# Shaping a minibinder against a Streptomyces anti-sigma factor antagonist

The target is an anti-sigma factor antagonist from Streptomyces: MTPIHDADRPARRLRAEQRTAAGIRVVSLHGEIDHNAKDLLRKALGPYDARPAHIVADLGGVTFLDSSGISVFIAAHQQIADAGGWLRIAAPQEAVREVLRLVTVDSVIACYPTLEQALSG

The starting minibinder has 68 residues: SEREKIRAFFKEFRRAVKKLPKGTSPDEARKYIAEQFRRLSDKYGVDVSRYFPEDDIAYIFYLLFRNQ

Predicted complex (target, then binder):
Amino acid sequence: MTPIHDADRPARRLRAEQRTAAGIRVVSLHGEIDHNAKDLLRKALGPYDARPAHIVADLGGVTFLDSSGISVFIAAHQQIADAGGWLRIAAPQEAVREVLRLVTVDSVIACYPTLEQALSG
Amino acid sequence: SEREKIRAFFKEFRRAVKKLPKGTSPDEARKYIAEQFRRLSDKYGVDVSRYFPEDDIAYIFYLLFRNQ
């Protein structure tokens, strides 16, 4: 029997769901954000070009975040801001929140402890 | 402590990246930032690459630099 590779396990693979609340696009993320998740994360946060986007990335279900994911968030923030919109991060779990603070992402992208706070902004 | 060394690393690393001229090409900026990453890792005796691979950190701080 061949063991299942970690990349094939559904519980770790990034999933994204979208909904709109009061004109804000809420992107709910679940799983691990690493190199393998970069394309899915970019797609979930885009597109940025048609009109100003107001986006909340809900990290409540995210269990791992590395520099690959951080670079995608920074690039998305820049592109959204260039189009006149904004990106906010909501509800990072403690380990993820510490990573965001360590590299000072929270001084560039507004981070909120809860989804409701991010929506009230 | 290890945490204090890591914070000192990032404080000085941000300062070094701010010294880049705004007109520096992306490739030159990334190279310079990567060199500072290695130099400061040695200076403070820390291995931040466990969570932040060197190339990715150079890219992230380049992006953060441009947003200032």

The site on the target is mostly helical. One stretch contributes S67, I70, S71, I74 and Q78. Another contributes V99, R101, L102, V103, V105, S107 and V108, plus the loop residue T104.

Every structure and binding effect here is computed, and none is measured. The starting binder has no reliable modelled placement on the target. All replacements are in the binder, and each variant is built on and compared with the best design so far, which I call the template.

## The binder's second helix and the loop after it

With K31→R and Y51→F, the binder is predicted to bind the target far more avidly. It now settles into a defined pose, although neither R31 in helix 2 nor F51 in the loop keeps a consistent contact with the target. The contacts don't explain the gain, and neither replacement can be credited alone. Both carry forward into the template.

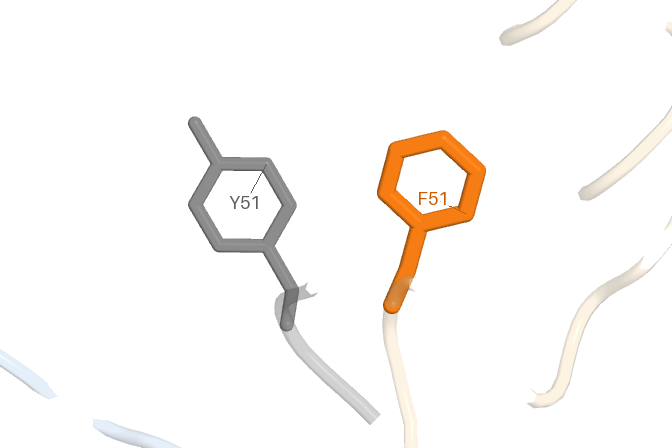
Y51→F, with no target residue near enough to draw; close-ups show the old side chain in gray, the new one in orange and target residues in blue. Each close-up shows one of several predicted models, with close polar atoms joined by dashes; the discussion ignores those that don't recur across predictions.

## Where binder helices 1 and 3 meet the target

The R14→E, L64→V variant is predicted to perform on par with the template. In helix 1, R14 only grazes target T104, S107 and V108, whereas E14 rests against T104. In helix 3, L64 sits against target V108, while the shorter V64 just brushes it and T104. The pose shifts, moving binder D56's hydrogen bond from target S67 to S71 and bringing binder Y59 and I60 against target I74. Gains and losses may cancel, and the template stays.

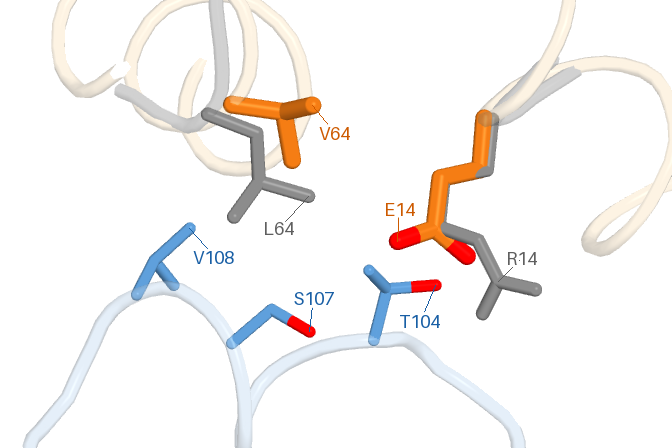
R14→E and L64→V near target T104, S107 and V108, with the old binder laid onto the new pose.

With R7→V and F10→M installed, the binder is expected to be far inferior. Both sit in helix 1, where R7 lies against target R101 and F10 against target L102 and V103. The variant has no dependable pose. Removing the like-charge pairing with R101 sounds helpful, but any benefit may be outweighed by losing arginine's packing or exchanging a broad ring for flexible methionine.

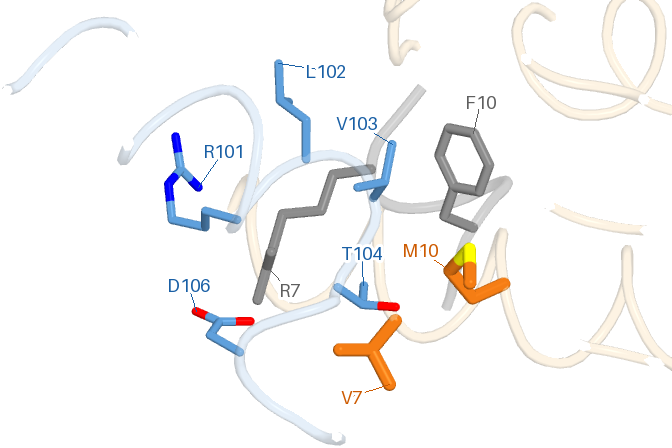
R7→V and F10→M beside target R101, L102, V103 and T104.

The L63→W, L64→S variant is predicted to lose affinity. In helix 3, L63 contacts target I74 and A75 and makes a backbone hydrogen bond to Q78; W63 instead lies against target H77, Q78 and V108. S64 trades leucine's contact with target V108 for a hydrogen bond to S107. Binder R7 gains a salt bridge to target E98, but binder Y59 and I60 leave target S71. The new polar bonds apparently don't repay the disturbed packing.

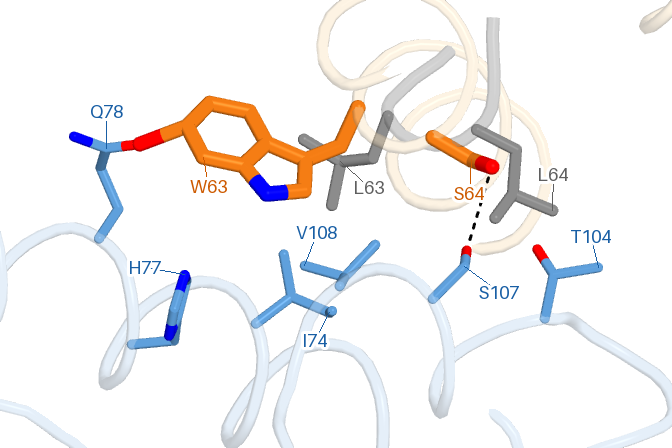
L63→W and L64→S among target I74, H77, Q78, S107 and V108, with the old binder laid onto the new pose.

The complex with the I6→V variant is computed to be less tight than the template's. This helix 1 residue actually goes from skimming target L102 to resting on it, and binder R7 again pairs with target E98. However, binder I60 loses target S71, and binder N67 loses target Q78. The smaller side chain may draw helix 1 in at the expense of helix 3.

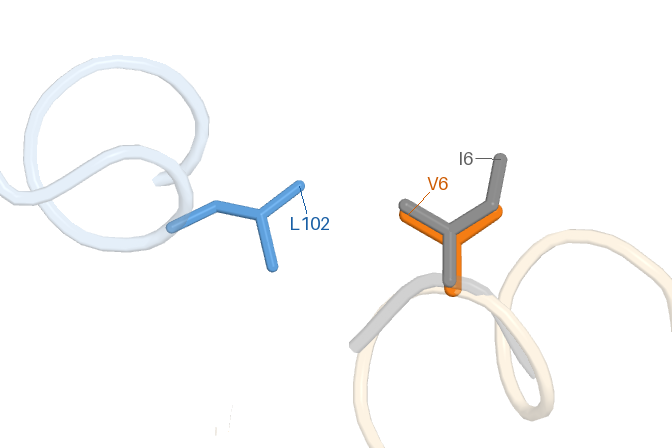
I6→V next to target L102, with the old binder laid onto the new pose.

Introduced into this binder, R14→N is a large predicted setback. Arginine's light contacts with target T104, S107 and V108 give way to a complex that can't be placed reliably. Since glutamate was tolerated alongside L64→V, asparagine's short reach seems a likelier problem than the missing positive charge.

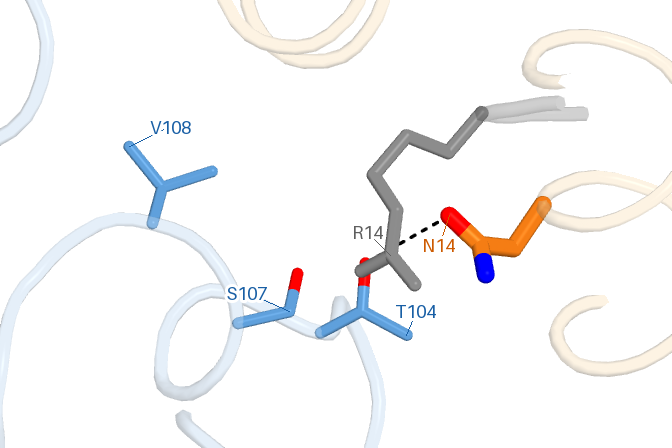
R14→N near target T104, S107 and V108.

With F61→W, the model has the binder holding the target far less avidly. F61 in helix 3 makes only glancing contact with target V103, and tryptophan leaves the pose uncertain instead of extending that contact. Phenylalanine's particular shape may help seat the helix.

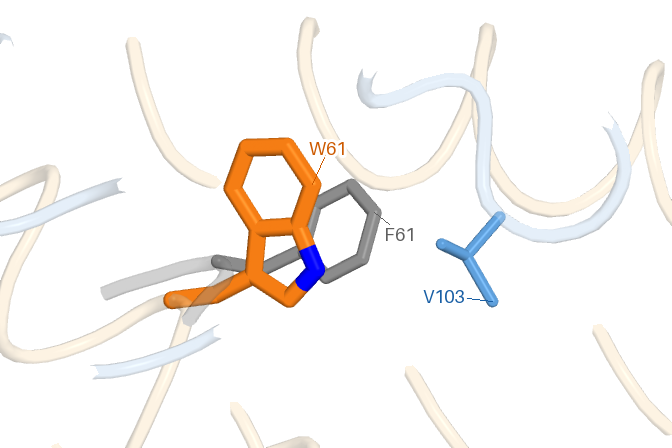
F61→W beside target V103.

The F10→Y, F61→R variant performs far worse than the template in the predictions. Both phenylalanines face target V103, F10 also meets L102, and no clear pose survives their replacement. A hydroxyl and a charge are plausibly costly to bury against these hydrocarbon side chains, though their effects can't be separated.

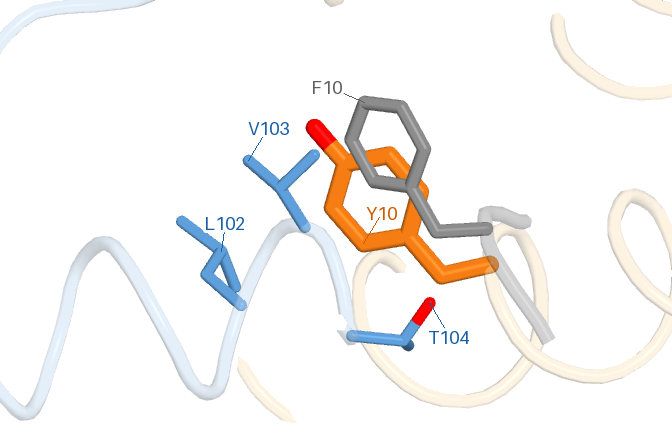
F10→Y near target L102, V103 and T104, with the variant laid onto the template's pose.

With D56→N installed, the binder is expected to prove much inferior. D56 in helix 3 touches target S67 and hydrogen bonds to it, while the N56 variant finds no settled placement. Asparagine is similar in size and can also hydrogen bond, so the contacts don't account for so large a drop.

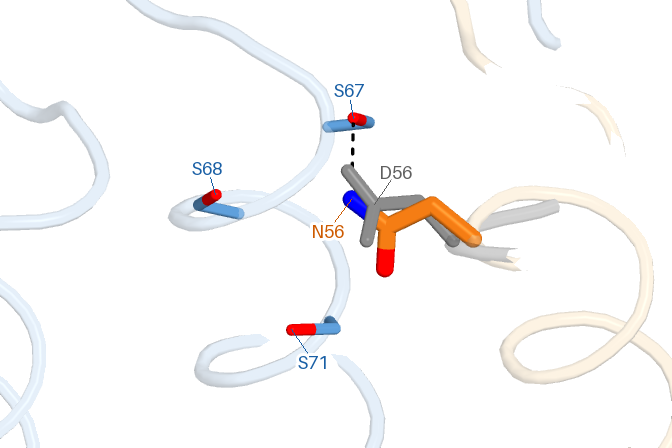
D56→N beside target S67, S68 and S71.

## The rim, from target Q78 to R101

The R14→Q, N67→F variant is expected to lose affinity. Q14 improves on arginine's faint contacts, lying against target T104 and hydrogen bonding to S107. At the end of binder helix 3, F67 keeps asparagine's contact with target Q78 and adds H77. Both changes look favorable locally, so the contacts leave this loss unexplained.

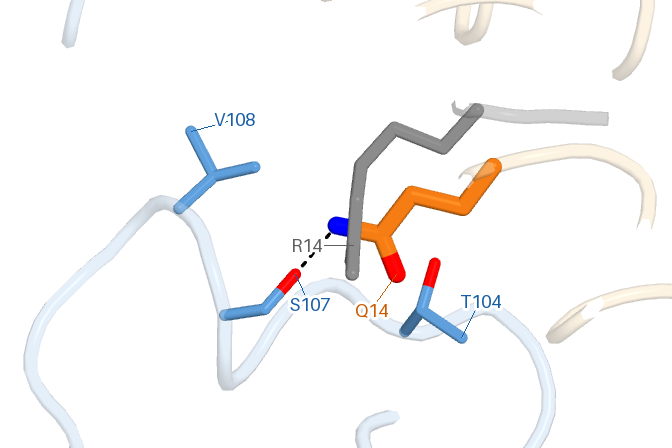
R14→Q near target T104, S107 and V108.

The modelled complex with the R38→D, N67→Q variant is far less tight than the template's. Binder R38 in helix 2 has no lasting target contact, binder N67 leans on target Q78, and the variant's pose is unresolved. The charge reversal could unsettle the binder itself, or the longer amide could fit the rim poorly.

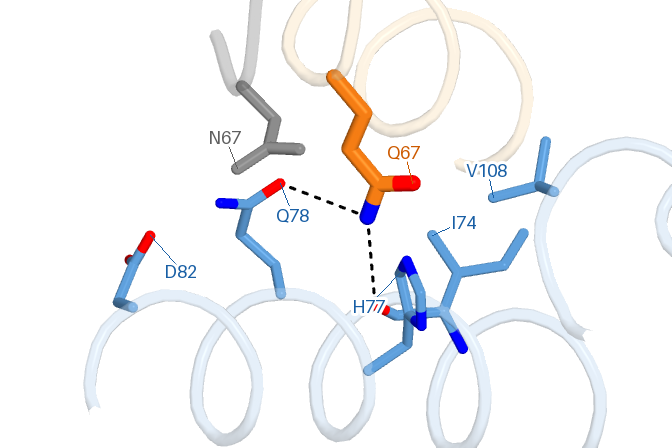
N67→Q near target I74, H77, Q78 and V108.

Introduced together, F61→V and N67→Q are a large setback for predicted binding. The template's contacts from F61 to target V103 and from N67 to target Q78 give way to an undefined pose. Valine removes a ring that may support helix 3, but N67→Q appears in both this variant and the previous one, so it could be responsible too.

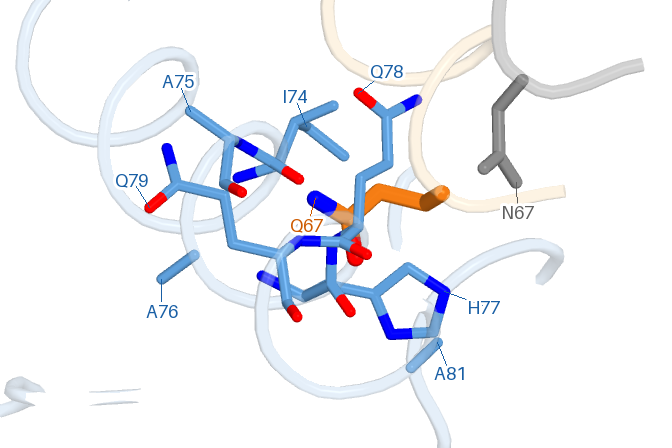
N67→Q near target I74, H77 and Q78, with the variant laid onto the template's pose.

With R7→K and K22→L, the binder is predicted to bind less avidly. K7 gives up arginine's contact with target R101 and only brushes L102, while binder N67 loses target Q78. Binder loop position 22 stays clear of the target either way. Arginine's packing may be worth more than its charge repulsion costs, though the pair doesn't isolate that.

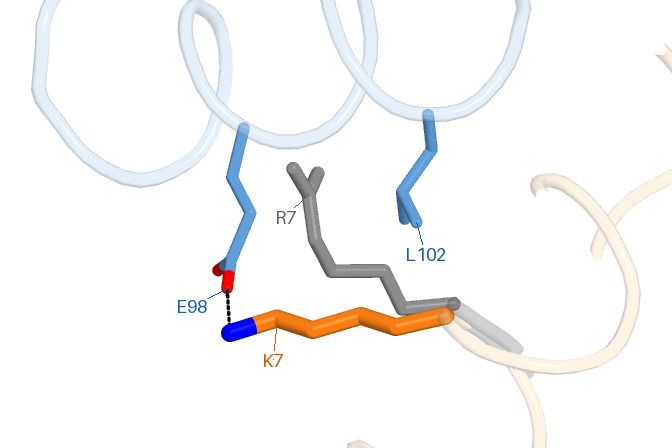
R7→K near target E98 and L102, with the old binder laid onto the new pose.

## Around target T104

The Q36→N, L64→F variant is predicted to perform far better than the template. Position 36 in helix 2 has no regular target contact before or after. F64 leaves leucine's partner, target V108, and lies across T104 and S107, where a flat ring can cover small side chains. The pose shifts, taking binder D56 from target S67 to S71 and binder Y59 from target S71 to I74.

A similar shift accompanied R14→E, L64→V without a gain, which points toward the ring, though Q36→N may contribute. Both replacements join the template.

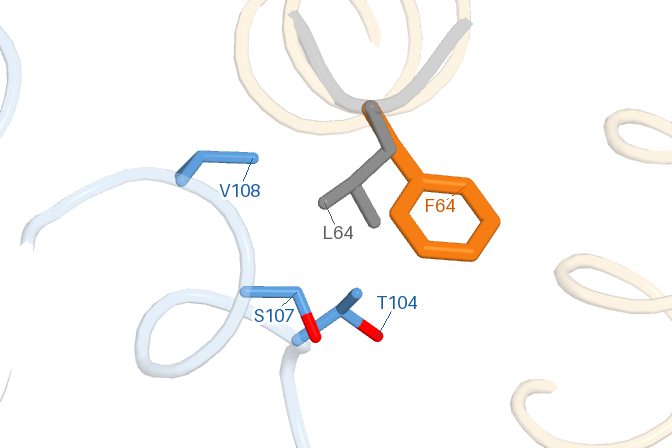
L64→F among target T104, S107 and V108, with the old binder laid onto the new pose.

With F10→I and F64→Y installed, the binder is expected to be far inferior. F10 covers target L102 and V103, F64 covers target T104 and S107, and the variant has no trustworthy pose. Branched isoleucine may not fill the ring's space, or tyrosine's hydroxyl may lack room.

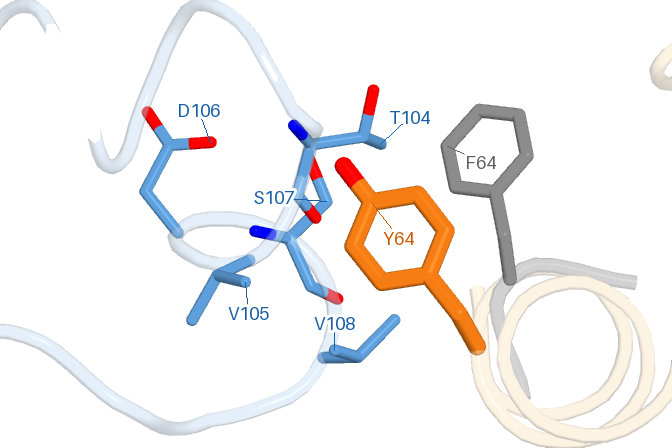
F64→Y near target T104, S107 and V108, with the variant laid onto the template's pose.

The R14→E, F51→M variant is predicted to lose a great deal of affinity. In the current template, R14 lies against target T104 and hydrogen bonds to it, and the backbone of F51 bonds to target S67. The variant can't be positioned with certainty. R14 may matter more now than when glutamate was tolerated, or methionine may reshape the loop.

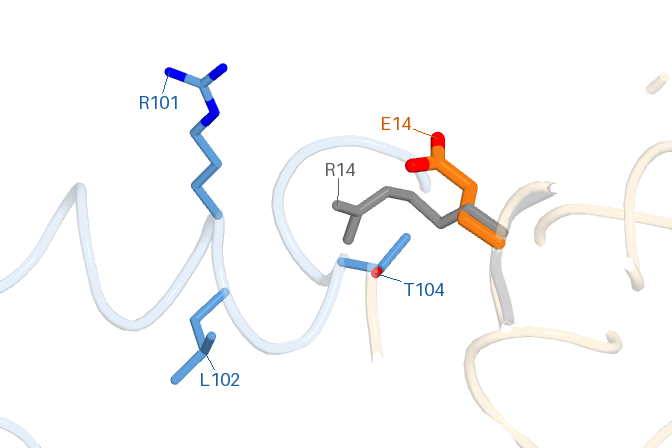
R14→E near target R101, L102 and T104, with the variant laid onto the template's pose.

## Beside target S67

The complex with the D56→L variant is computed to be tighter than the template's. D56 touches and hydrogen bonds to target S71, whereas L56 nestles against S67, I70 and S71. Binder F52 gains target V99, L63 gains target Q78, and R14 bonds to the backbone of target L102. In exchange, binder Y59 loses its hydrogen bond to target Q78, and I60 leaves target T104.

Asparagine fared badly here in the earlier template, so simply removing the charge is unlikely to be the reason. Nonpolar bulk reaching target I70 is a better guess. L56 enters the template.

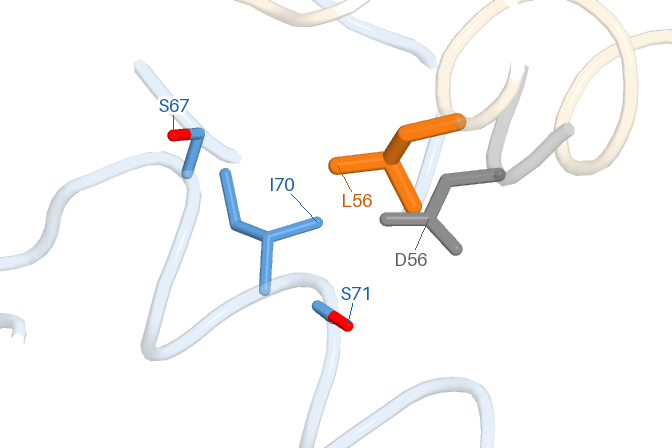
D56→L against target S67, I70 and S71.

Introduced into this binder, F52→E is a major predicted setback. This loop phenylalanine contacts target S67, V99, L102 and V103, and with glutamate the pose is no longer well defined. The likely cause is putting a carboxylate into a largely hydrophobic patch while removing the ring that fills it.

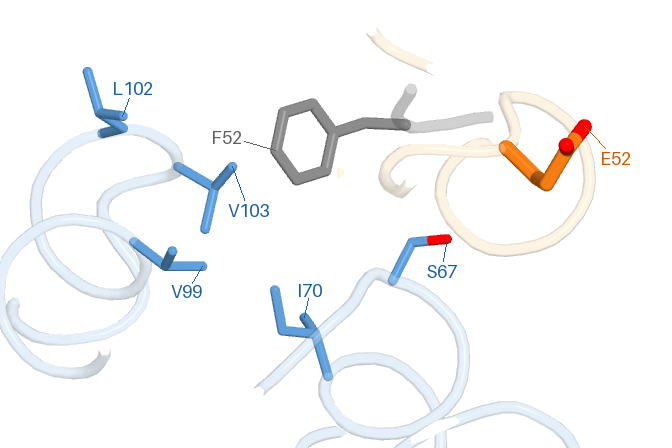
F52→E among target S67, I70, V99, L102 and V103.

## The whole interface

The best design overall carries K31→R, Q36→N, Y51→F, D56→L and L64→F. It is predicted to bind far better than the start, with a confidently modelled interface.

Its sequence is: SEREKIRAFFKEFRRAVKKLPKGTSPDEARRYIAENFRRLSDKYGVDVSRFFPEDLIAYIFYLFFRNQ

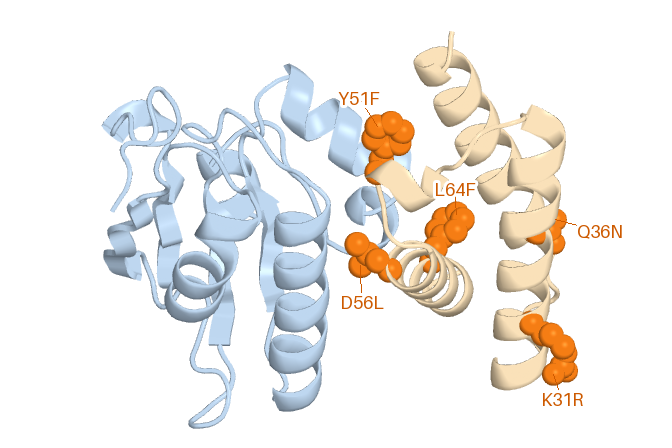
The final complex, with the target in pale blue, the binder in pale orange and side chains that differ from the start as orange spheres.

The predictions favor a mostly hydrophobic binder face. Target V99, L102 and V103 are covered by the rings of binder F10 and F52, with aliphatic I6 and I57 alongside. Binder L56, Y59, I60 and L63 supply largely nonpolar bulk along target S67, I70, S71, I74 and Q78, also reaching V105 and V108.

Around target T104 and S107, the models favor phenylalanine at binder positions 61 and 64. They also favor keeping the long, polar R14, which hydrogen bonds to target T104 and the backbone of R101 and L102. Binder R31, N36 and F51 belong to the favored combination, but their individual value is unknown.

The predictions argue against a negative charge at binder position 52, asparagine at 14 or 56, valine at 6 and tryptophan at 61. Every variant replacing binder R7, F10 or N67 also fares worse, though always alongside another replacement. Extra hydrogen bonds or salt bridges alone don't ensure a predicted gain here, especially when helix 3 gives up packing.